Q: Our target is an HMA domain-containing protein from Lachnospiraceae, possibly one domain of a longer chain, and the binder is a 114-residue nanobody.
Target sequence: MLDVQREEIAAAKIKRKKRKLTGPVIAKKTMFITGMHCEHCVQSVTDSLNRIDGVSARVDLNKSCAEISLDREIGEDILICAVEKAGFLVESIQS
Starting nanobody sequence: DVQLQESGGGLVQAGGSLRLSCAASGSVSSFSSMGWWRQAPGKEREFVARIFDTGNIFLADSVKGRFTISIDSAENTLALQMNRLKPEDTAVYYCFAFRGVAYWGQGTQVTVSS

This is the structural model for those sequences.
Amino acid sequence: MLDVQREEIAAAKIKRKKRKLTGPVIAKKTMFITGMHCEHCVQSVTDSLNRIDGVSARVDLNKSCAEISLDREIGEDILICAVEKAGFLVESIQS
Amino acid sequence: DVQLQESGGGLVQAGGSLRLSCAASGSVSSFSSMGWWRQAPGKEREFVARIFDTGNIFLADSVKGRFTISIDSAENTLALQMNRLKPEDTAVYYCFAFRGVAYWGQGTQVTVSS
């Protein structure tokens, strides 16, 4: 059953991209990031952001950005530090 | 619109100190953060230090304990005090200011000789 194997592989890839929020989304931000060149870079940024309570982030390598959903007030300083600690430059943040 | 001008770079022996300054054309209080990145020849830009309008300071692990970042509101400048300099600190140092987007200075050369 080739279709089942493909669905399982796709589901596994999707899981690493999103963290579960505990409340309703109150804010969304798009963070533009320079220096991501591969899936390891994407995973590193994704993990760094999603460790923060109240953050659900999805990174798009082709658009060089992170789409960030927040369920509570979180300062941009916290978001920026997580990405820069992972070694990547934050160019801008848009709401 | 935003202009940033670095100064204080130069040549120094290993173990020495330098103080970089960055003058801003607008009030330093108008930015949510200011900071320093650096770029050594043949390398990508590397984060050095950032100070936020909340007072929070973030330093790269490689400079903790040696570098200090501060804002002088009276002089309207950002400063980077660099102590116990190593040859590995040799780079062009760029000031930046952040208000939704990063604004960059032209860079100042720091060279640390062994």
Which surface of the target does the binder cover?

A: Mostly one face made of a helix and a neighbouring strand. The helix contributes target residues E76, D77, I80, C81, E84 and K85, and the strand contributes L89 to I93. Target T34, H37 and F88 lie close by. So the surface mixes acidic side chains, a few greasy ones and the exposed backbone of a strand. Everything here, the complexes and the verdicts on binding alike, is computed by structure prediction; none of it is measured. Numbering simply runs along each chain, with no special antibody scheme. The starting nanobody is the first baseline, and its placement on the target is too uncertain to assign contacts.

Q: Begin with the binder's second binding loop, CDR2. What does R50Q do to binding?

A: It weakens binding, by prediction. The replacement swaps a long, positively charged side chain for a shorter, neutral one that is still polar. Neither version settles into a reliable placement, so no contact explains the loss. The baseline keeps R50.

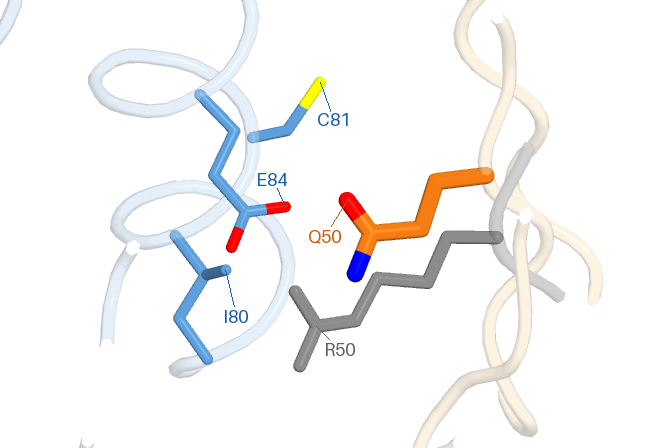
Close-up of R50Q in the binder near target I80, C81 and E84, with the old side chain in gray, the new one in orange and the target's residues in blue. Throughout, dashed lines are the polar contacts of just the one model drawn; the text counts only contacts that most of the models share.

Q: Two positions along in CDR2 is a phenylalanine. Does the F52W mutant bind the target more tightly or more loosely than the baseline?

A: More loosely, according to the prediction. Tryptophan is also aromatic but bulkier, so one possible reading is that the extra size is unwelcome. With no dependable placement before or after, that stays a guess. F52 remains.

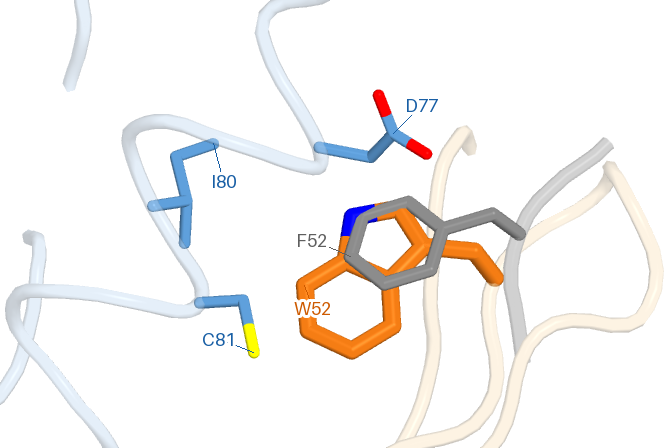
Close-up of F52W in the binder, with target D77, I80 and C81.

Q: T54 is in the same loop. Assuming the T54Y mutant were built, would it beat the baseline?

A: Probably not; it is predicted to fall short. A small polar side chain becomes a large aromatic one that keeps a hydroxyl. The modelled complexes are still too unsure to show what either residue touches, so the contacts offer no reason. T54 stays.

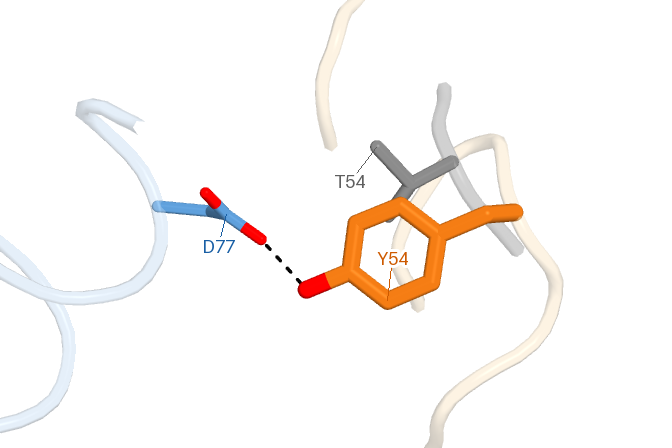
Close-up of T54Y in the binder, with target D77.

Q: F58 sits at the far end of CDR2. What does F58I do to binding?

A: Nothing notable; predicted binding holds steady. The replacement gives up the aromatic ring but stays greasy, which may be why so little changes. No contacts can be read for either version. The baseline is unchanged and keeps F58.

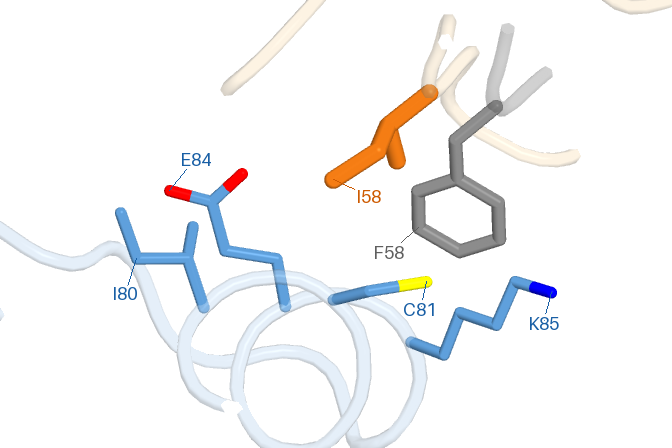
Close-up of F58I in the binder, with target I80, C81, E84 and K85.

Q: Now three CDR2 replacements at once, R50Q/F52L/F58W. Does this mutant bind more tightly or more loosely than the baseline?

A: More loosely, the prediction says. The mutant loses the charge at 50, trades an aromatic for a smaller greasy side chain at 52, and enlarges the aromatic at 58. R50Q is already predicted to hurt by itself, but the shares of F52L and F58W can't be separated, and no reliable contacts help. None of the three is kept.

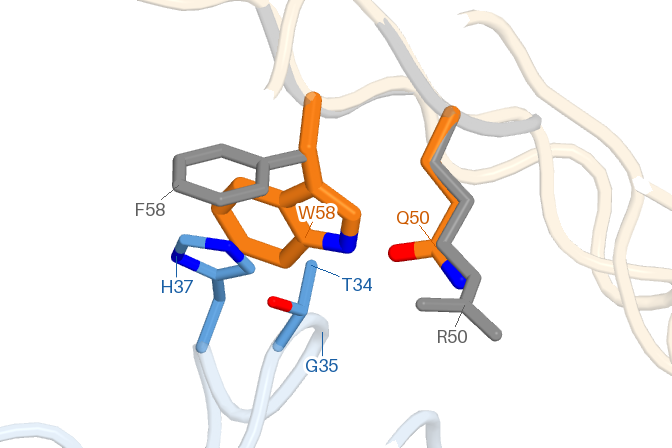
Close-up of F58W and R50Q in the binder, with the old binder laid onto the new pose and target T34, G35 and H37 drawn.

Q: Move to CDR3, the third binding loop. Assuming the A102T mutant were built, would it beat the baseline?

A: Most likely, yes, and by a large predicted margin. The modelled complex now settles enough to read. T102's side chain hydrogen-bonds to the backbone of target V90 and E91, its own backbone pairs with that of E91, and it packs against E91 too. Alanine has no hydroxyl, so it could not make the side-chain bonds, which probably accounts for part of the gain. A102T becomes part of the baseline.

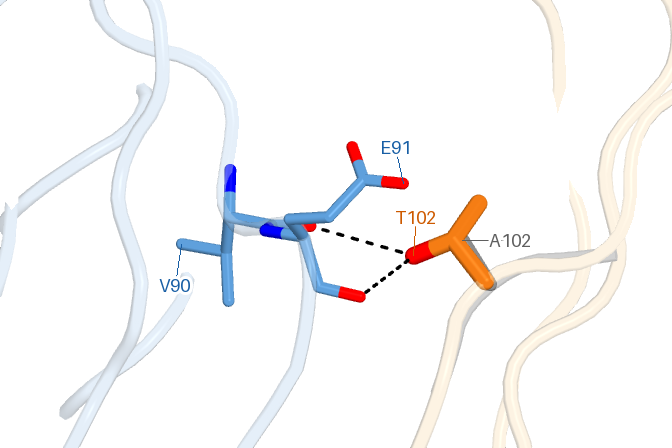
Close-up of A102T in the binder, with target V90 and E91.

Q: With T102 in place, take its neighbour. What does V101I do to binding?

A: Nothing notable; predicted binding is about even. V101 packs against target S92, and so does I101. Binder W37, in the framework, also picks up packing on target E84, yet the prediction doesn't reward it. Isoleucine is only slightly larger than valine and just as greasy, which fits a neutral result. The baseline keeps V101.

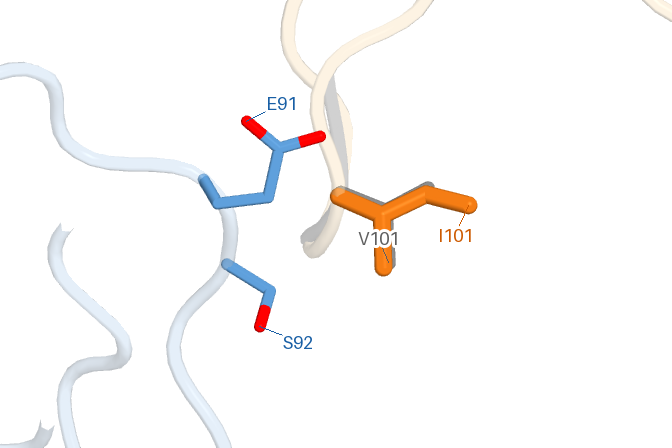
Close-up of V101I in the binder, with target E91 and S92.

Q: F98 is at the start of CDR3. Does the F98L mutant bind more tightly or more loosely than the baseline?

A: More loosely, by prediction. In the baseline, F98 packs against target I80, S92 and I93, bridging helix and strand. L98 makes only marginal contact with those three and with E91. Leucine is greasy but smaller and lacks the ring, so it probably fills the space less well. F98 stays.

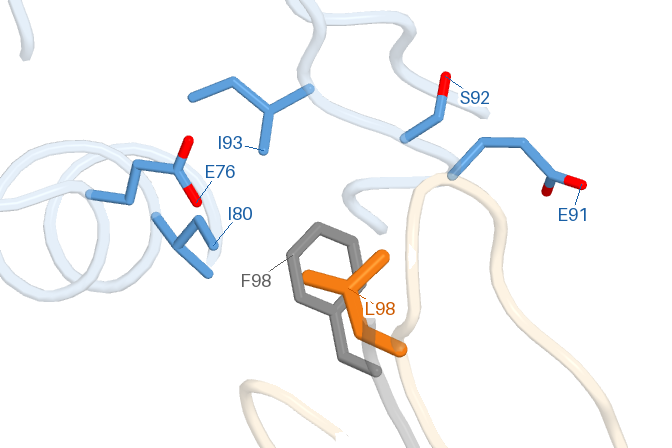
Close-up of F98L in the binder, with target E76, I80, E91, S92 and I93.

Q: And assuming the F98A mutant were built, would it beat the baseline?

A: Probably not; it is predicted to fall far short. Alanine removes nearly all of the side chain that packs on target I80, S92 and I93, and the modelled complex loses its dependable placement. The likely reason is the lost greasy bulk. F98 is retained.

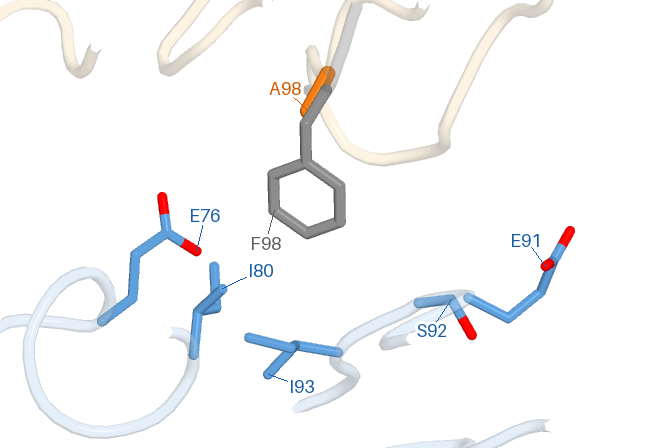
Close-up of F98A in the binder, laid onto the earlier design's pose, with target E76, I80, E91, S92 and I93.

Q: Back to position 50, now that the baseline's contacts can be read. What does R50S do to binding?

A: It weakens predicted binding severely. In the baseline, R50 forms a salt bridge with target E84 and packs on target I80. Serine is short and uncharged, so it can supply neither the charge nor the reach, and the mutant has no trustworthy placement. Loss of the charge pairing is the natural inference. R50 stays.

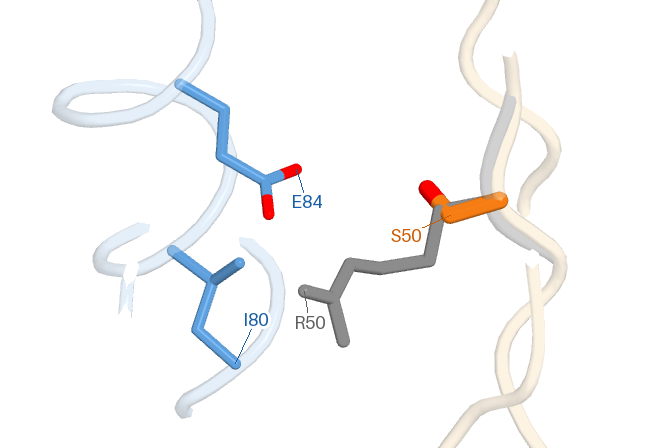
Close-up of R50S in the binder, laid onto the earlier design's pose, with target I80 and E84.

Q: Consider R50Y/T54Y/T102F, which puts an aromatic at three positions. Does it bind more tightly or more loosely than the baseline?

A: Far more loosely, the prediction suggests. The baseline has R50 on target I80 and E84, T54 just grazing target D77, and T102 bonded to V90 and E91. None of these contacts can be read in the mutant. Tyrosine can't carry arginine's positive charge, and phenylalanine has no hydroxyl to replace threonine's, so either change could plausibly hurt. The blame can't be divided among the three, and the baseline is unchanged.

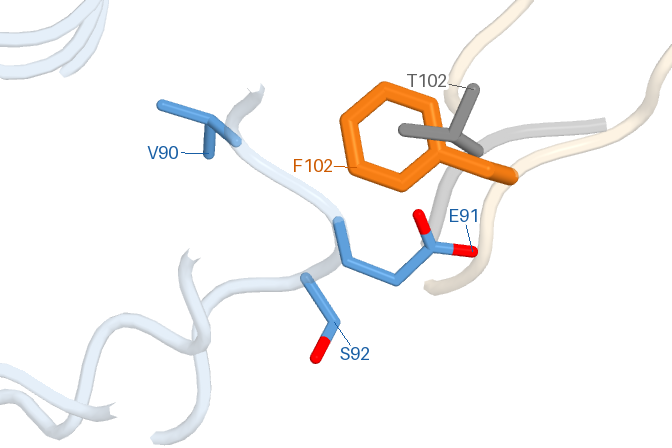
Close-up of T102F in the binder, laid onto the earlier design's pose, with target V90, E91 and S92.

Q: Now position 102 alone. Assuming the T102L mutant were built, would it beat the baseline?

A: Probably not; a large predicted loss is expected. L102 keeps the backbone pairing with target E91 and packs on target L89 and E91, but the side-chain bonds to the backbone of V90 and E91 are gone. Elsewhere, T54 gains a hydrogen bond to target D77, while F47 loses its packing on E84 and F58 its packing on E84 and K85. Leucine is greasy and can't hydrogen-bond through its side chain, which probably matters most here. T102 stays.

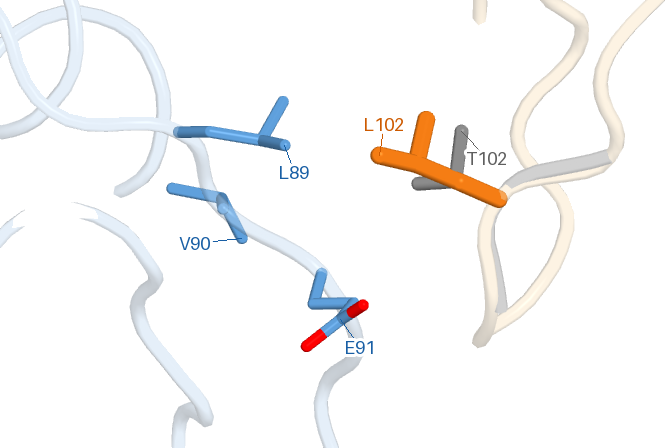
Close-up of T102L in the binder, with target L89, V90 and E91.

Q: G100 has no side chain to speak of. What does G100L do to binding?

A: It weakens binding, by prediction. Yet the backbone hydrogen bond between position 100 and target I93 is present both before and after, so the listed contacts don't explain the drop. Leucine does add bulk and limit the flexibility glycine allows, which may be a cost. The baseline keeps G100.

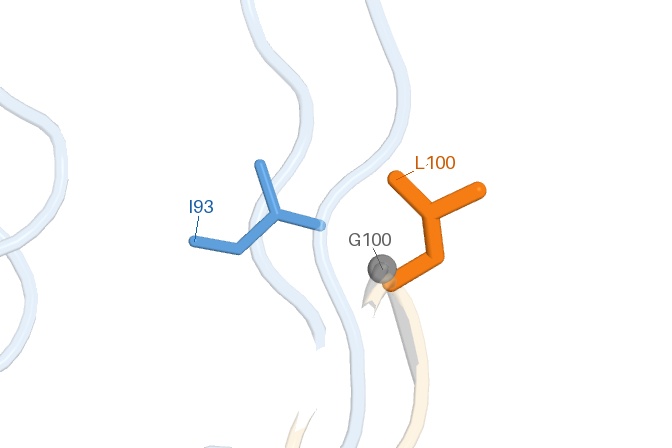
Close-up of G100L in the binder, with target I93.

Q: Return to 98 with a ring that is more polar. Does the F98H mutant bind more tightly or more loosely than the baseline?

A: Much more loosely, as modelled. F98's packing on target I80, S92 and I93 is replaced by no readable placement at all. Histidine is aromatic but smaller and more polar than phenylalanine, so a ring alone seems not to be enough; greasy bulk appears to count as well. F98 is kept.

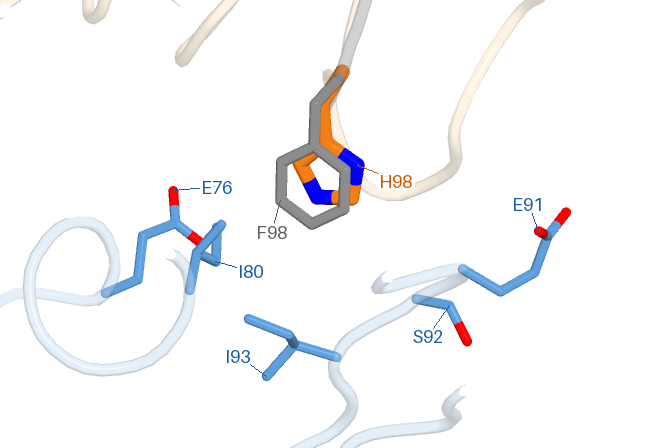
Close-up of F98H in the binder, laid onto the earlier design's pose, with target E76, I80, E91, S92 and I93.

Q: Next is T54G/F98I/G100V. Assuming this mutant were built, would it beat the baseline?

A: Probably not; it is predicted to be far weaker. The baseline's light touch from T54 on target D77, F98's packing on I80, S92 and I93, and G100's backbone bond to I93 all become unreadable. Isoleucine has no ring and less bulk than phenylalanine, a plausible contributor, but the three replacements come together and none can be singled out. All three are dropped.

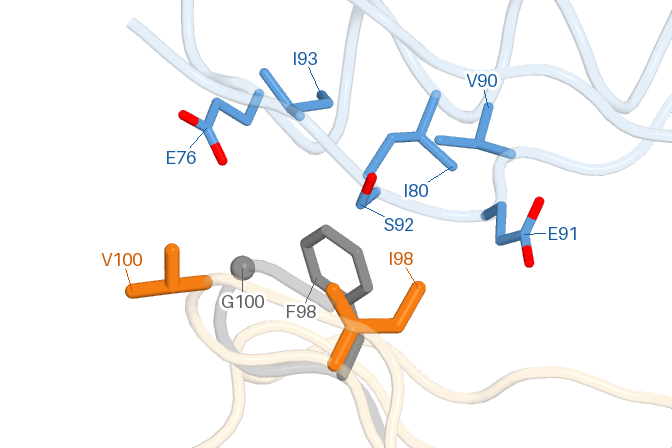
Close-up of F98I and G100V in the binder, with target E76, I80, V90, E91, S92 and I93.

Q: What does D53S/T54S/F98M do to binding?

A: It weakens binding, the prediction indicates. D53 makes no lasting contact with the target, and nor does S53; position 54 grazes target D77 either way. The visible change is at 98, where methionine packs on target V90 instead of I80, S92 and I93, and G100's backbone bond to I93 disappears as well. Methionine is flexible and has no ring, so it may be a poorer fit, though the trio isn't separated. The baseline stays as it is.

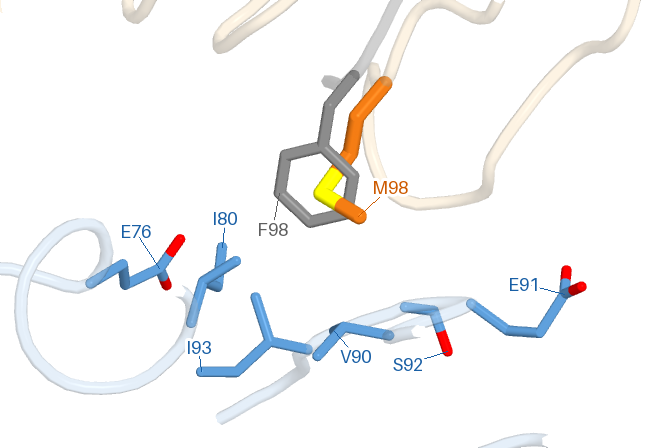
Close-up of F98M in the binder, with target E76, I80, V90, E91, S92 and I93.

Q: Position 101 again, this time with leucine. Does the V101L mutant bind more tightly or more loosely than the baseline?

A: More tightly, by prediction, and the gain is clear. The contacts don't say why: valine and leucine both pack on target S92, and F58 even loses its packing on target E84. Leucine's extra greasy bulk may help, but I101 is also larger than valine and only breaks even, so size alone isn't an adequate account. V101L joins A102T in the baseline.

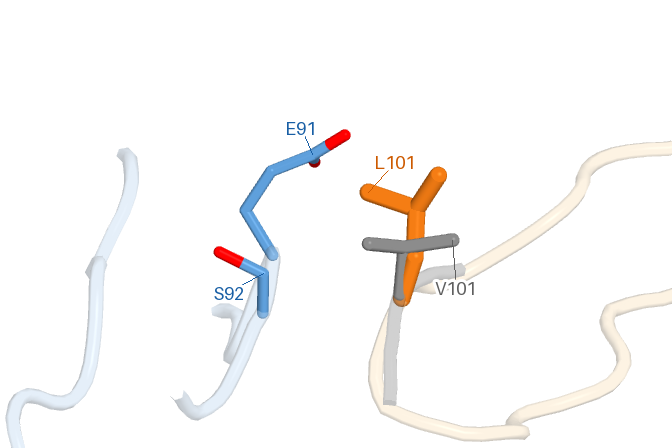
Close-up of V101L in the binder, with target E91 and S92.

Q: On that updated baseline, take D53S/T54S/N56Y, all in CDR2. Assuming this mutant were built, would it beat the baseline?

A: Most likely, yes; it is predicted to bind better. The contacts at the edited positions are modest. Positions 53 and 54 have no lasting target contact before or after, and 56 moves from grazing target D77 as asparagine to grazing C81 as tyrosine. Meanwhile F58 regains its packing on target E84. Tyrosine's larger ring could help cover the helix, but no mutant isolates it from the two serines. All three replacements are carried forward.

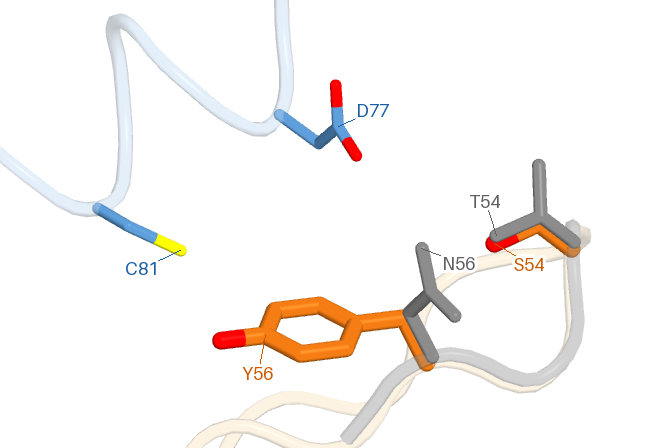
Close-up of N56Y and T54S in the binder, with target D77 and C81.

Q: That completes the trials. Which design comes out best?

A: The one just described, which carries D53S, T54S, N56Y, V101L and A102T. It is predicted to bind far better than the starting nanobody, and its modelled interface earns moderate confidence, not certainty.
Final nanobody sequence: DVQLQESGGGLVQAGGSLRLSCAASGSVSSFSSMGWWRQAPGKEREFVARIFSSGYIFLADSVKGRFTISIDSAENTLALQMNRLKPEDTAVYYCFAFRGLTYWGQGTQVTVSS

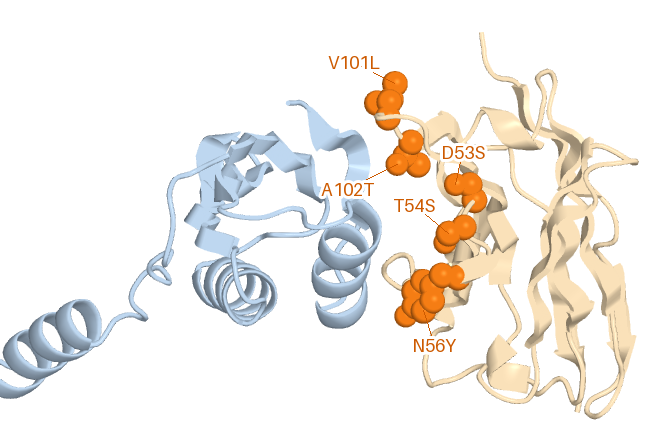
The whole final complex, with the target in pale blue, the binder in pale orange and the side chains that differ from the start shown as orange spheres.

Q: So what does this target want from a binder?

A: The predictions favor a binder that grips both the helix and the strand. On the helix side, position 50 wants arginine: its positive charge pairs with target E84, and both glutamine and serine are predicted to cost binding. F52 packs on target D77, I80 and C81, and tryptophan there looks worse. F58 packs on C81, E84 and K85, but isoleucine comes out even on the starting design, so a ring may not be essential.

On the strand side, position 98 wants a large, greasy aromatic against target I80, S92 and I93. Leucine, alanine and histidine each lose ground alone, and isoleucine and methionine appear only in losing combinations. Position 102 wants a small side chain that can hydrogen-bond to the strand's backbone; threonine does this, while alanine and leucine are both predicted to be much weaker. Position 100 is best left as glycine, beside target I93. At 101, leucine is favored over valine, with isoleucine no better than valine, for reasons the contacts leave open.

The framework helps too: W37 packs on target F88 and L89, F47 on E84, and W104 on L89. The serines at 53 and 54 and the tyrosine at 56 are favored only as a set. What to avoid, then, is losing the charge at 50, shrinking or polarizing 98, putting a purely greasy side chain at 102, or adding bulk at 100.